# Mutating an antibody Fv against a DUF3168 domain-containing protein

The target was a DUF3168 domain-containing protein from Gammaproteobacteria.

Target sequence: MADPSVALQIALYQHLTAALTVPVFDSVPECTPYPYVVIDSEIASNASPLSGKKREDRLLYLSVWSDYQGQTEVKRINAEIAEAMDGIKLPLSTGRSVAVRVLRTSSNREPDGRTYMGAVTLRIITQH

Starting Fv, numbered sequentially along each chain: VH: QVQLQESGPGLVKPSQTLSLTCSFSGFSFSDSPIFLGWIRQPSGKGLEWLAYIAALDVKVYNPSLKSRLTISKDTSKNQVSLKITSVTAADTAVYFCARLDNRIIAYWGQGTLVTVSS VL: DIQMTQSTSSLSASVGDRVTITCRASQRIGGYLAWYQQKPGKAVKLLIYYAKMLQSGVPSRFSGSGSGTDYTLTISSLQQEDFATYFCQQYLSSSITFGQGTKLEIK

The predicted pose of the binder on its target:
């Protein structure tokens, strides 16, 4: 079975686009207005047994971007992501998602004083 | 070249089920973030979104019509279908197939007229 | 649901006129707004996305503006081929919605 990294990216995009009240991007087009969510980066670590199917422990980083004055919008969107993702079964076109967990959320005011960034870290275990 | 072509019954009697099919080509649906869906326009009126679907069977329905709508796909035939149950004269419209990229519709079919009449 | 209102259902104008079509959202949509052109017998055409970005192949006489809840489509010098119906659409929500349309007619 092929590595599921690309299949996971597409599955996250499709699921979150349907579930969230704000737009979701893999790559943000120039001049995109706030708010939005970005599927940012992935770190995959080998968790395979010596024999049998390959297993990987993946950290998926999502970012939330807003220009609403204050932290309430990014915190609300963080919570939407957490509710949409934690503990779900996420079908993949190749490979299998074994577990999906929300590890952490955070929110910060950016240095420009006008932009707020939320962050959600997912742990996803895949098998292929 | 992206192409979307609607196929429908033309005429449907009240209380029956309206079935529509969109045949598409010129892009990959199965391994992509694309959604395909349906929008309708009653004569002389505005546009109303009905439903859209992604290749992994993720579906979004217009909440006001959700109980009457079923969207489905057949990726081996490059087709997306819509069923509307219990139709009335209010369902008379031109029905458009649409491709959605980031919830924007850059590609529309030509539309197919469906008339609900006894 | 986010309601989109185009308060003017029809507009009369002459070739060469500057025309402005308005669209109002029932809540802030953050600039997630598109404009479409519909002519009889032709496929619907995307004109503007992100409230102000011209789609490829759209003449520069078309422009979009607005923020928050109020948005406009402007045609700077109306041409014969611009007589059509224009719709706005919000796409902030996964439940996308359209304005009722504004028909632009020859005066």
């Amino acid at each position: 079975m092929a590595d599921p990294s690309v299949a996971l990216q597409i599955a996250l995009y499709q699921h979150l686009t349907a579930a969230l009240t704000v737009p979701v991007f893999d790559s943000v087009p120039e001049c995109t207005p706030y708010p939005y969510v970005v599927i940012d980066s992935e770190i995959a670590s080998n968790a395979s047994p010596l024999s049998g199917k390959k297993r990987e422990d993946r950290l998926l980083y999502l970012s939330v971007w807003s220009d609403y004055q204050g932290q309430t919008e990014v915190k609300r969107i963080n919570a939407e992501i957490a509710e949409a993702m934690d503990g779900i079964k996420l079908p993949l076109s190749t490979g299998r998602s074994v577990a999906v967990r929300v590890l952490r959320t955070s929110s910060n005011r950016e240095p420009d004083g006008r932009t707020y960034m939320g962050a959600v870290t997912l742990r996803i275990i895949t098998q292929h | 070249q992206v192409q979307l072509q609607e196929s429908g019954p033309g005429l449907v009697k009240p209380s029956q089920t309206l079935s529509l099919t969109c045949s598409f080509s010129g892009f990959s649906f199965s391994d992509s973030p694309i959604f395909l869906g349906w929008i309708r326009q009653p004569s002389g009126k505005g546009l109303e979104w009905l439903a859209y679907i992604a290749a992994l069977d993720v579906k979004v329905y217009n909440p006001s019509l959700k109980s009457r709508l079923t969207i489905s796909k057949d990726t081996s035939k490059n087709q997306v279908s819509l069923k509307i149950t219990s139709v009335t004269a209010a369902d008379t419209a031109v029905y458009f197939c649409a491709r959605l990229d980031n919830r924007i519709i850059a590609y529309w079919g030509q539309g197919t007229l469906v008339t609900v009449s006894s | 649901d986010i309601q989109m209102t185009q308060s003017t259902s029809s507009l009369s104008a002459s070739v060469g006129d500057r025309v402005t079509i308005t669209c109002r959202a029932s809540q802030r949509i953050g600039g997630y707004l598109a404009w479409y052109q519909q002519k009889p017998g032709k496929a619907v055409k995307l004109l503007i996305y992100y409230a102000k970005m011209l789609q490829s192949g759209v003449p520069s006489r078309f422009s979009g503006s607005g923020s928050g809840t109020d948005y406009t489509l402007t045609i700077s010098s109306l041409q014969q081929e611009d007589f059509a119906t224009y719709f706005c659409q919000q796409y902030l929500s996964s439940s996308i919605t359209f304005g009722q349309g504004t028909k632009l007619e020859i005066k």

All structures and effects on binding were computed predictions, not measurements.

## 1. Light G30S

Relative to the starting Fv, light G30S made a better predicted binder and became the template. Gly30, in light CDR1, had grazed target Pro33 and Tyr34, and serine also brushed target Pro35. Light Leu92 lost that proline, while heavy Arg103 settled against target Thr17. These small shifts did not clearly explain the gain.

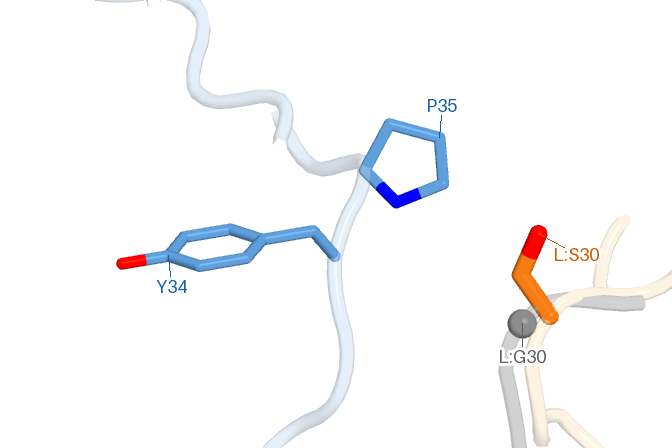
Light G30S near target Tyr34 and Pro35, with the old side chain gray, the new one orange and target residues blue. Here and below, any dashes link polar atoms that lie close in one sampled model; the text counts only contacts that most of the models share.

## 2. Heavy A54H

Binding was modelled for heavy A54H, which hurt it badly. The alanine, in heavy CDR2, had rested against Gln14 of a target helix. Histidine gave no reliable complex, so a poor fit for its polar ring could only be inferred. The template was kept.

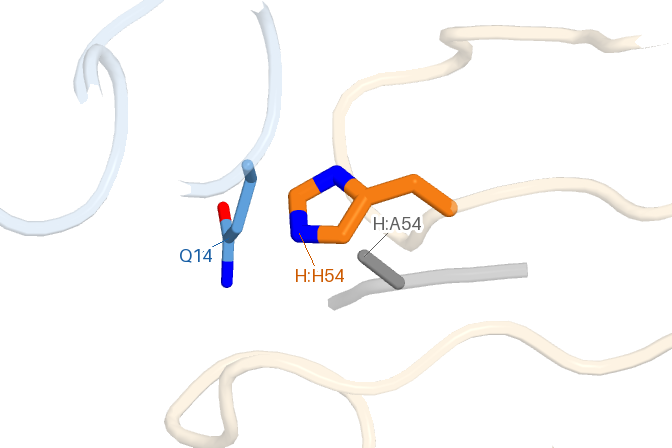
Heavy A54H beside target Gln14.

## 3. Light S94P

The light S94P mutant, modelled with the target, was seemingly a stronger binder and became the template. Ser94, in light CDR3, had hydrogen-bonded to the backbone of target Ala18. Proline gave up that bond but lay against both target Ala18 and Leu20. Nonpolar contact apparently suited this spot, even though heavy Asn102 lost its bond to target Tyr13 and light Arg28 its salt bridge to target Asp67.

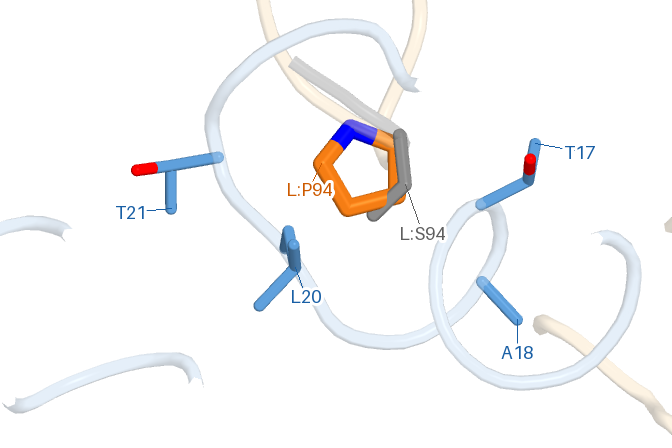
Light S94P with target Ala18, Leu20 and Thr21.

## 4. Heavy D31Y/A55L, light S30W/L92F

Heavy D31Y/A55L with light S30W/L92F was predicted to bind much less tightly and was discarded. Heavy Asp31 had hydrogen-bonded to target Ser93, and light Leu92 had leaned on target Val22; the other two sites made only glancing contact. Every replacement was larger, suggesting crowding, but no dependable pose emerged to confirm it.

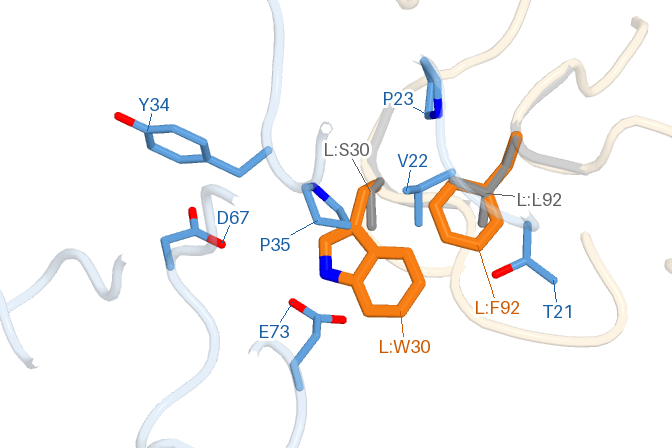
Light S30W/L92F near target Val22, Tyr34 and Pro35.

## 5. Heavy S32A/A54F, light S30T/Y91A

Relative to the template, heavy S32A/A54F with light S30T/Y91A made a better predicted binder, and all four mutations were carried forward. Heavy Phe54 reached target Thr17 as well as Gln14, plausibly covering more of the helix. Heavy Ala32 traded a backbone bond to target Gln14 for contact with target Ile10, which heavy Leu56 also reached.

Light Thr30 bonded to the backbone of target Tyr34 and met Pro35, while light Ala91, like the tyrosine, skimmed target Pro23. Some contacts vanished, including heavy Asp31's bond to target Ser93. No single mutation could be credited.

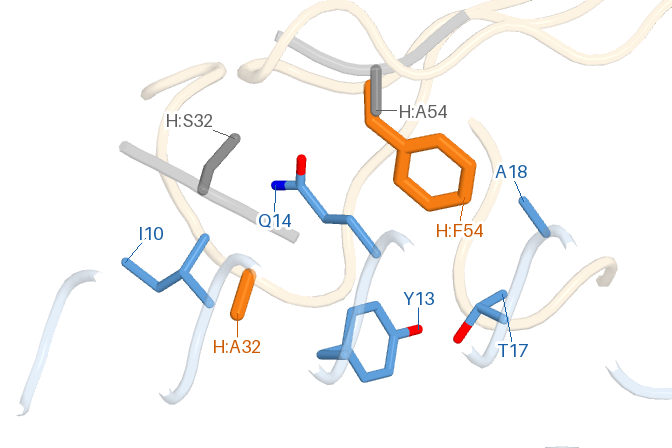
Heavy S32A/A54F with target Ile10, Gln14 and Thr17.

## 6. Heavy F54D

Binding was computed for heavy F54D, which weakened it sharply, so the phenylalanine stayed. Aspartate hydrogen-bonded to target Gln14 but no longer covered Thr17, and heavy Leu56 lost its hold on target Ile10 and Gln14. The new bond probably could not repay the lost packing and the cost of partly burying a charge.

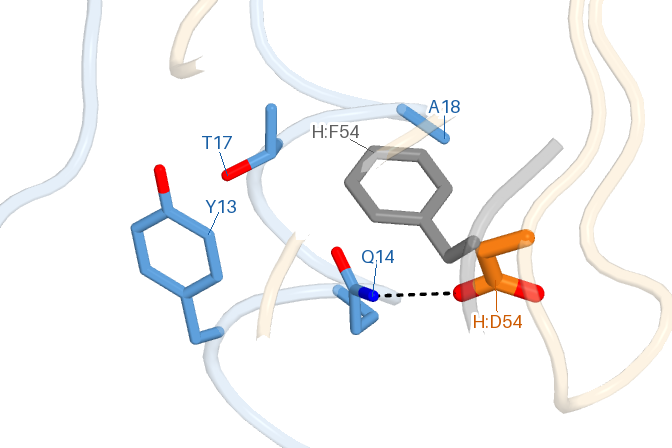
Heavy F54D beside target Gln14 and Thr17.

## 7. Heavy F54S/V60L/N102D, light L92Y

The modelled mutant combining heavy F54S/V60L/N102D and light L92Y seemed a far weaker binder and was dropped. Heavy Ser54, like aspartate, bonded to target Gln14 but gave up Thr17. Heavy Leu60 loosened contact with target Ala18, and heavy Asp102 switched its bond from target Val24 to Tyr13. Light Tyr92 added contact with target Pro35. Losing the phenyl ring was a plausible cause, though not an isolated one.

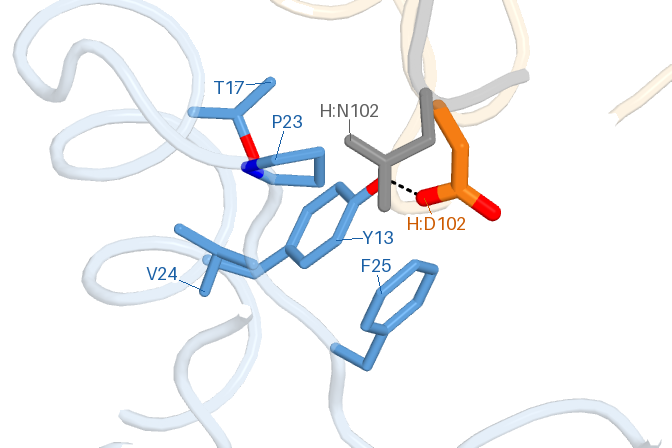
Heavy N102D with target Tyr13, Val24 and Phe25.

## 8. Heavy D101P

Heavy D101P was predicted to leave the Fv binding much less tightly and was rejected. Asp101, in heavy CDR3, had scarcely reached target Tyr13, and proline made no lasting contact. Neighbouring heavy Asn102 lost its bond to the backbone of target Val24. Proline restricts backbone shape, so it may have distorted the loop.

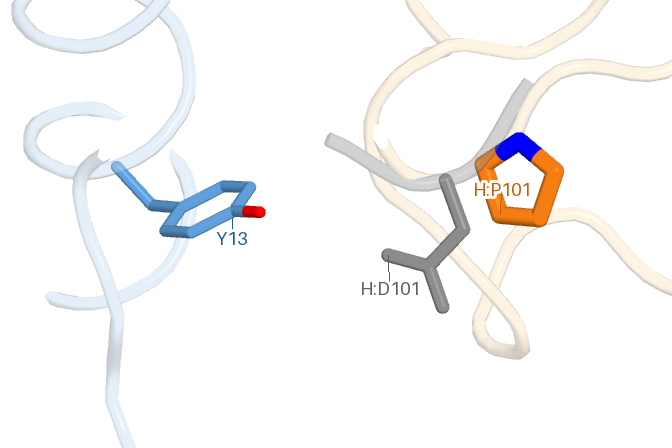
Heavy D101P near target Tyr13.

## 9. Heavy F54R/L56V, light Y50P/L92F

Compared with the template, heavy F54R/L56V with light Y50P/L92F made a far poorer predicted binder and was set aside. Heavy Phe54 and Leu56 had covered the target helix, light Tyr50 target Thr32 and Pro33, and light Leu92 target Val22. With all these sites altered and no trustworthy pose, the cause remained unresolved.

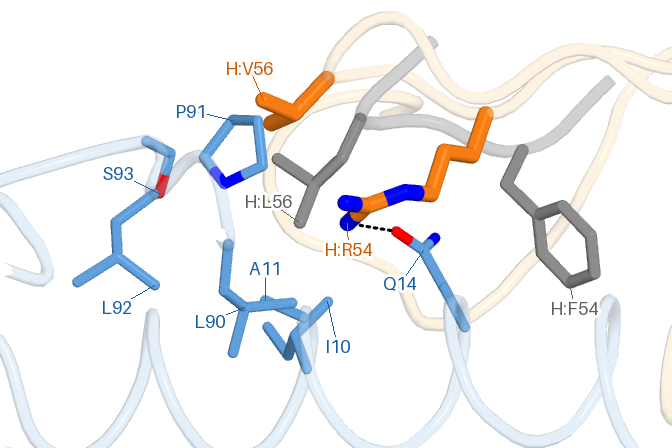
Heavy F54R/L56V near target Ile10, Ala11, Gln14 and Ser93.

## 10. Heavy P33G/F54M, light T30G/M53H

Heavy P33G/F54M with light T30G/M53H greatly hurt computed binding, leaving the template unchanged. Heavy Met54 still covered target Gln14 and Thr17, adding Ala18, and light His53 still met target Cys31. However, heavy Gly33 lost a backbone bond to target Tyr13, and light Gly30 lost threonine's bond to target Tyr34. Heavy CDR3 also shed bonds to target Leu20 and Val24. The glycines may have made their loops too flexible.

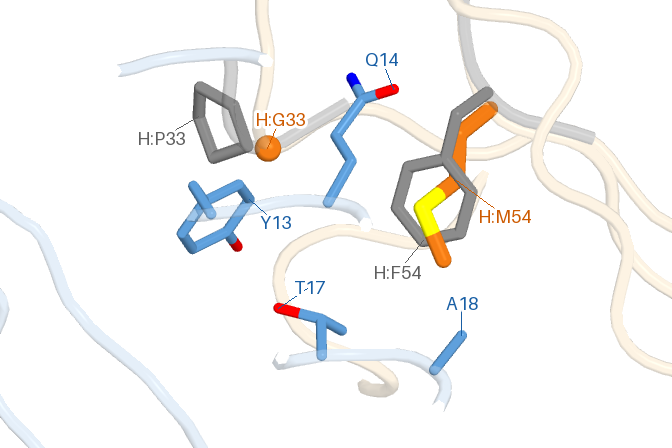
Heavy P33G/F54M with target Tyr13, Gln14, Thr17 and Ala18.

## 11. Heavy V60K/N102R/R103Y, light T30S

Modelled in complex, heavy V60K/N102R/R103Y with light T30S seemed much weaker and was not kept. Heavy Lys60 gained a bond to the backbone of target Ala18. Yet heavy Arg102 lost the bond to target Val24, heavy Tyr103 that to target Leu20, and light Ser30 that to target Tyr34. The original heavy CDR3 side chains perhaps matched the target's exposed backbone better.

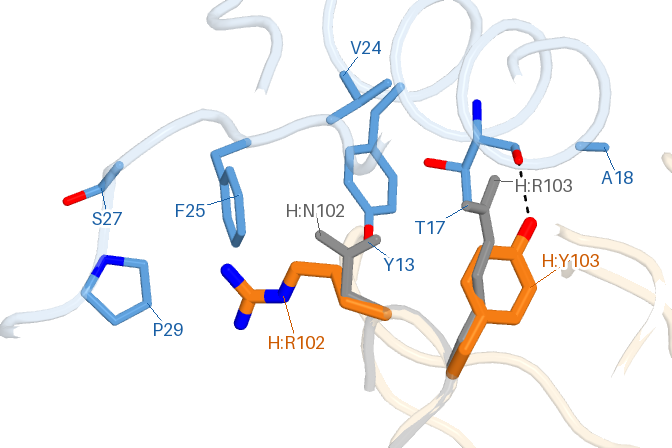
Heavy N102R/R103Y with target Tyr13, Thr17, Val24 and Phe25.

## 12. Light M53N

Light M53N was expected to leave binding about as tight, and the template stood. In light CDR2, methionine's packing against target Cys31 gave way to a hydrogen bond with that residue's backbone, apparently an even trade.

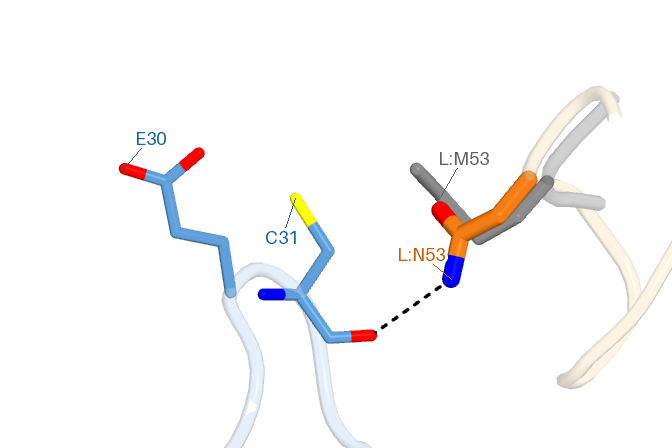
Light M53N beside target Glu30 and Cys31.

## 13. Heavy N102D

Relative to the template, heavy N102D made a roughly equivalent predicted binder and was not adopted. Aspartate stayed against target Phe25 and bonded to target Tyr13 instead of the Val24 backbone. This suggested that mutant 7 had suffered from its other mutations or from their combination.

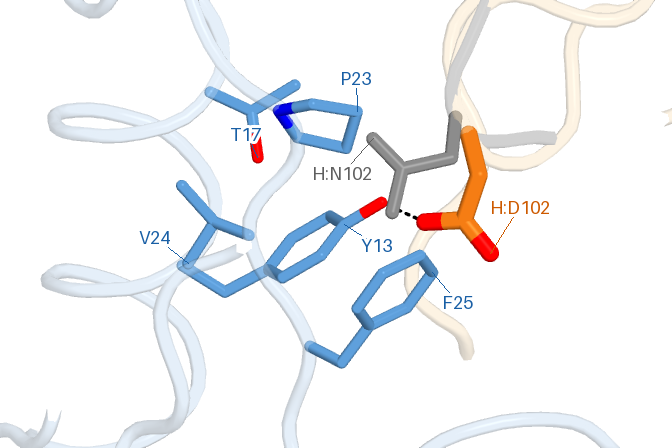
Heavy N102D among target Tyr13, Val24 and Phe25.

## 14. Heavy P33T

Binding was modelled for heavy P33T, which neither helped nor hurt appreciably, so the template remained. In heavy CDR1, threonine rested against target Tyr13 where proline had made a backbone bond. Heavy Ala32 and Arg103 gained bonds to target Gln14 and Val22, respectively, without evident benefit.

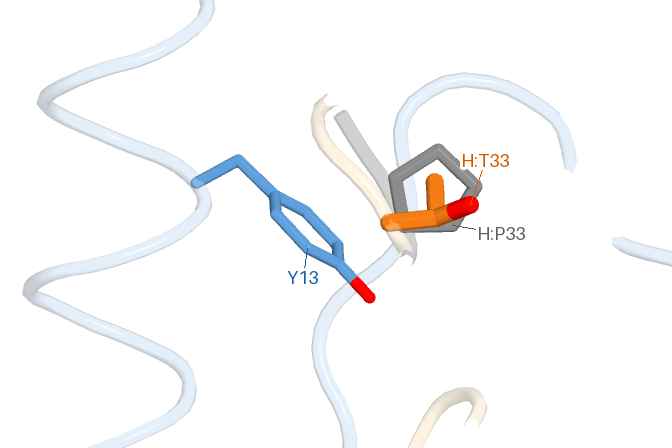
Heavy P33T beside target Tyr13.

## 15. Heavy P33T/L36V/A55S, light T30S

The modelled mutant with heavy P33T/L36V/A55S and light T30S was seemingly a stronger binder and became the template. Heavy Ser55 hydrogen-bonded to target Gln14, which alanine had only grazed, and heavy Ala32 and Val58 also engaged that glutamine. Heavy Thr33 again met target Tyr13, heavy position 36 still lacked steady contact, and light Ser30 gave up the bond to target Tyr34. Since heavy P33T alone had been neutral, the gain probably needed the other mutations, perhaps through closer engagement of target Gln14.

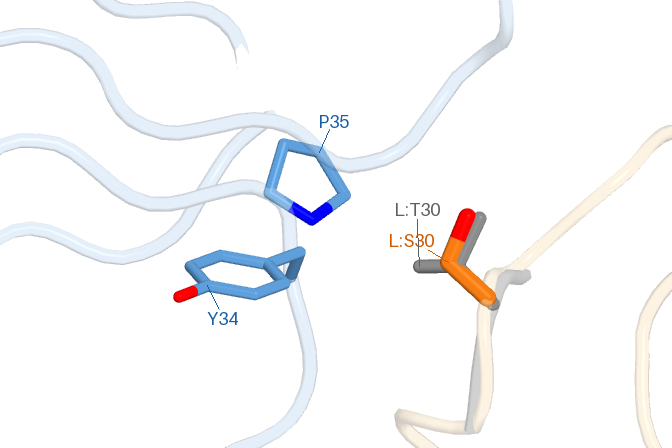
Light T30S near target Tyr34 and Pro35.

## 16. Heavy F54H/N102V, light S30M/M53F

Heavy F54H/N102V with light S30M/M53F was predicted to bind far less tightly and was discarded. Valine could not reproduce heavy Asn102's side-chain bonds to target Tyr13 and Val24, and histidine had already fared poorly at heavy position 54. The light mutations added bulk near target Pro35 and Cys31. Without a credible pose, these explanations remained conjecture.

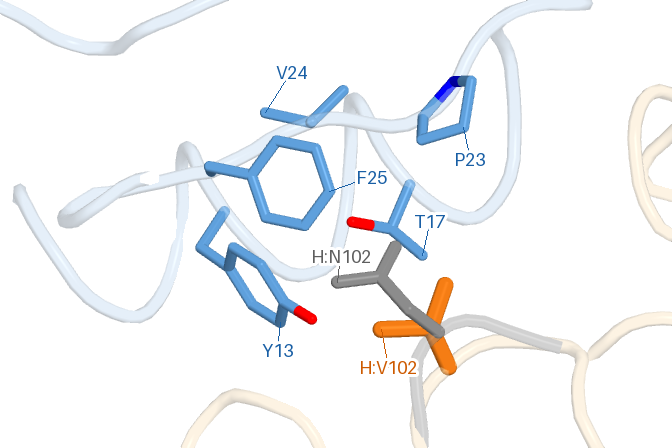
Heavy N102V, laid onto the template's pose, with target Tyr13, Val24 and Phe25.

## The resulting design and the target's preferences

Mutant 15 was the best design, predicted to bind far better than the start, with a confidently modelled interface. It carried heavy S32A/P33T/L36V/A54F/A55S and light G30S/Y91A/S94P.

Final sequence: VH: QVQLQESGPGLVKPSQTLSLTCSFSGFSFSDATIFVGWIRQPSGKGLEWLAYIFSLDVKVYNPSLKSRLTISKDTSKNQVSLKITSVTAADTAVYFCARLDNRIIAYWGQGTLVTVSS VL: DIQMTQSTSSLSASVGDRVTITCRASQRISGYLAWYQQKPGKAVKLLIYYAKMLQSGVPSRFSGSGSGTDYTLTISSLQQEDFATYFCQQALSPSITFGQGTKLEIK

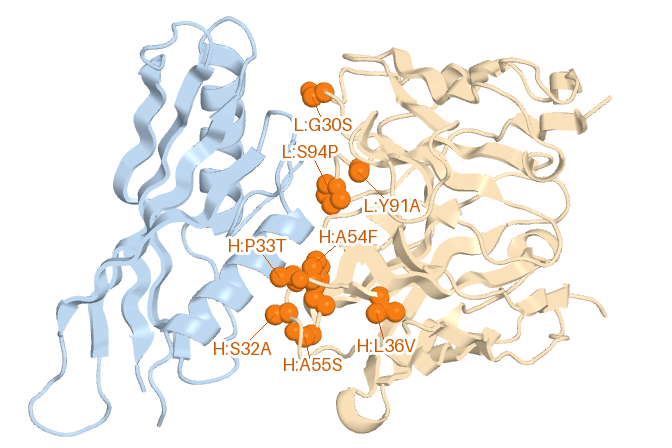
The final complex, with the target pale blue, the binder pale orange and side chains differing from the start as orange spheres.

Along the target helix from Ile10 to Ala18, the predictions favored nonpolar cover from heavy Phe35, Phe54, Leu56 and Val60, with a small polar heavy Ser55 beside target Gln14. They also favored hydrogen-bonding side chains in heavy CDR3: Arg103 for the target backbone, and asparagine or aspartate at position 102.

On the light chain, the favored design set aromatic Tyr32 and Tyr50 against the target loop around Pro33, Arg28 opposite target Asp67, and nonpolar Leu92 and Pro94 along target Ala18 to Val22. Serine or threonine suited light position 30, while light position 53 accepted methionine or asparagine.

The predictions argued most directly against histidine or aspartate at heavy position 54 and proline at heavy position 101. Added glycines and bulky residues at light positions 30 and 92 also looked unfavorable, though they were tested only in combination.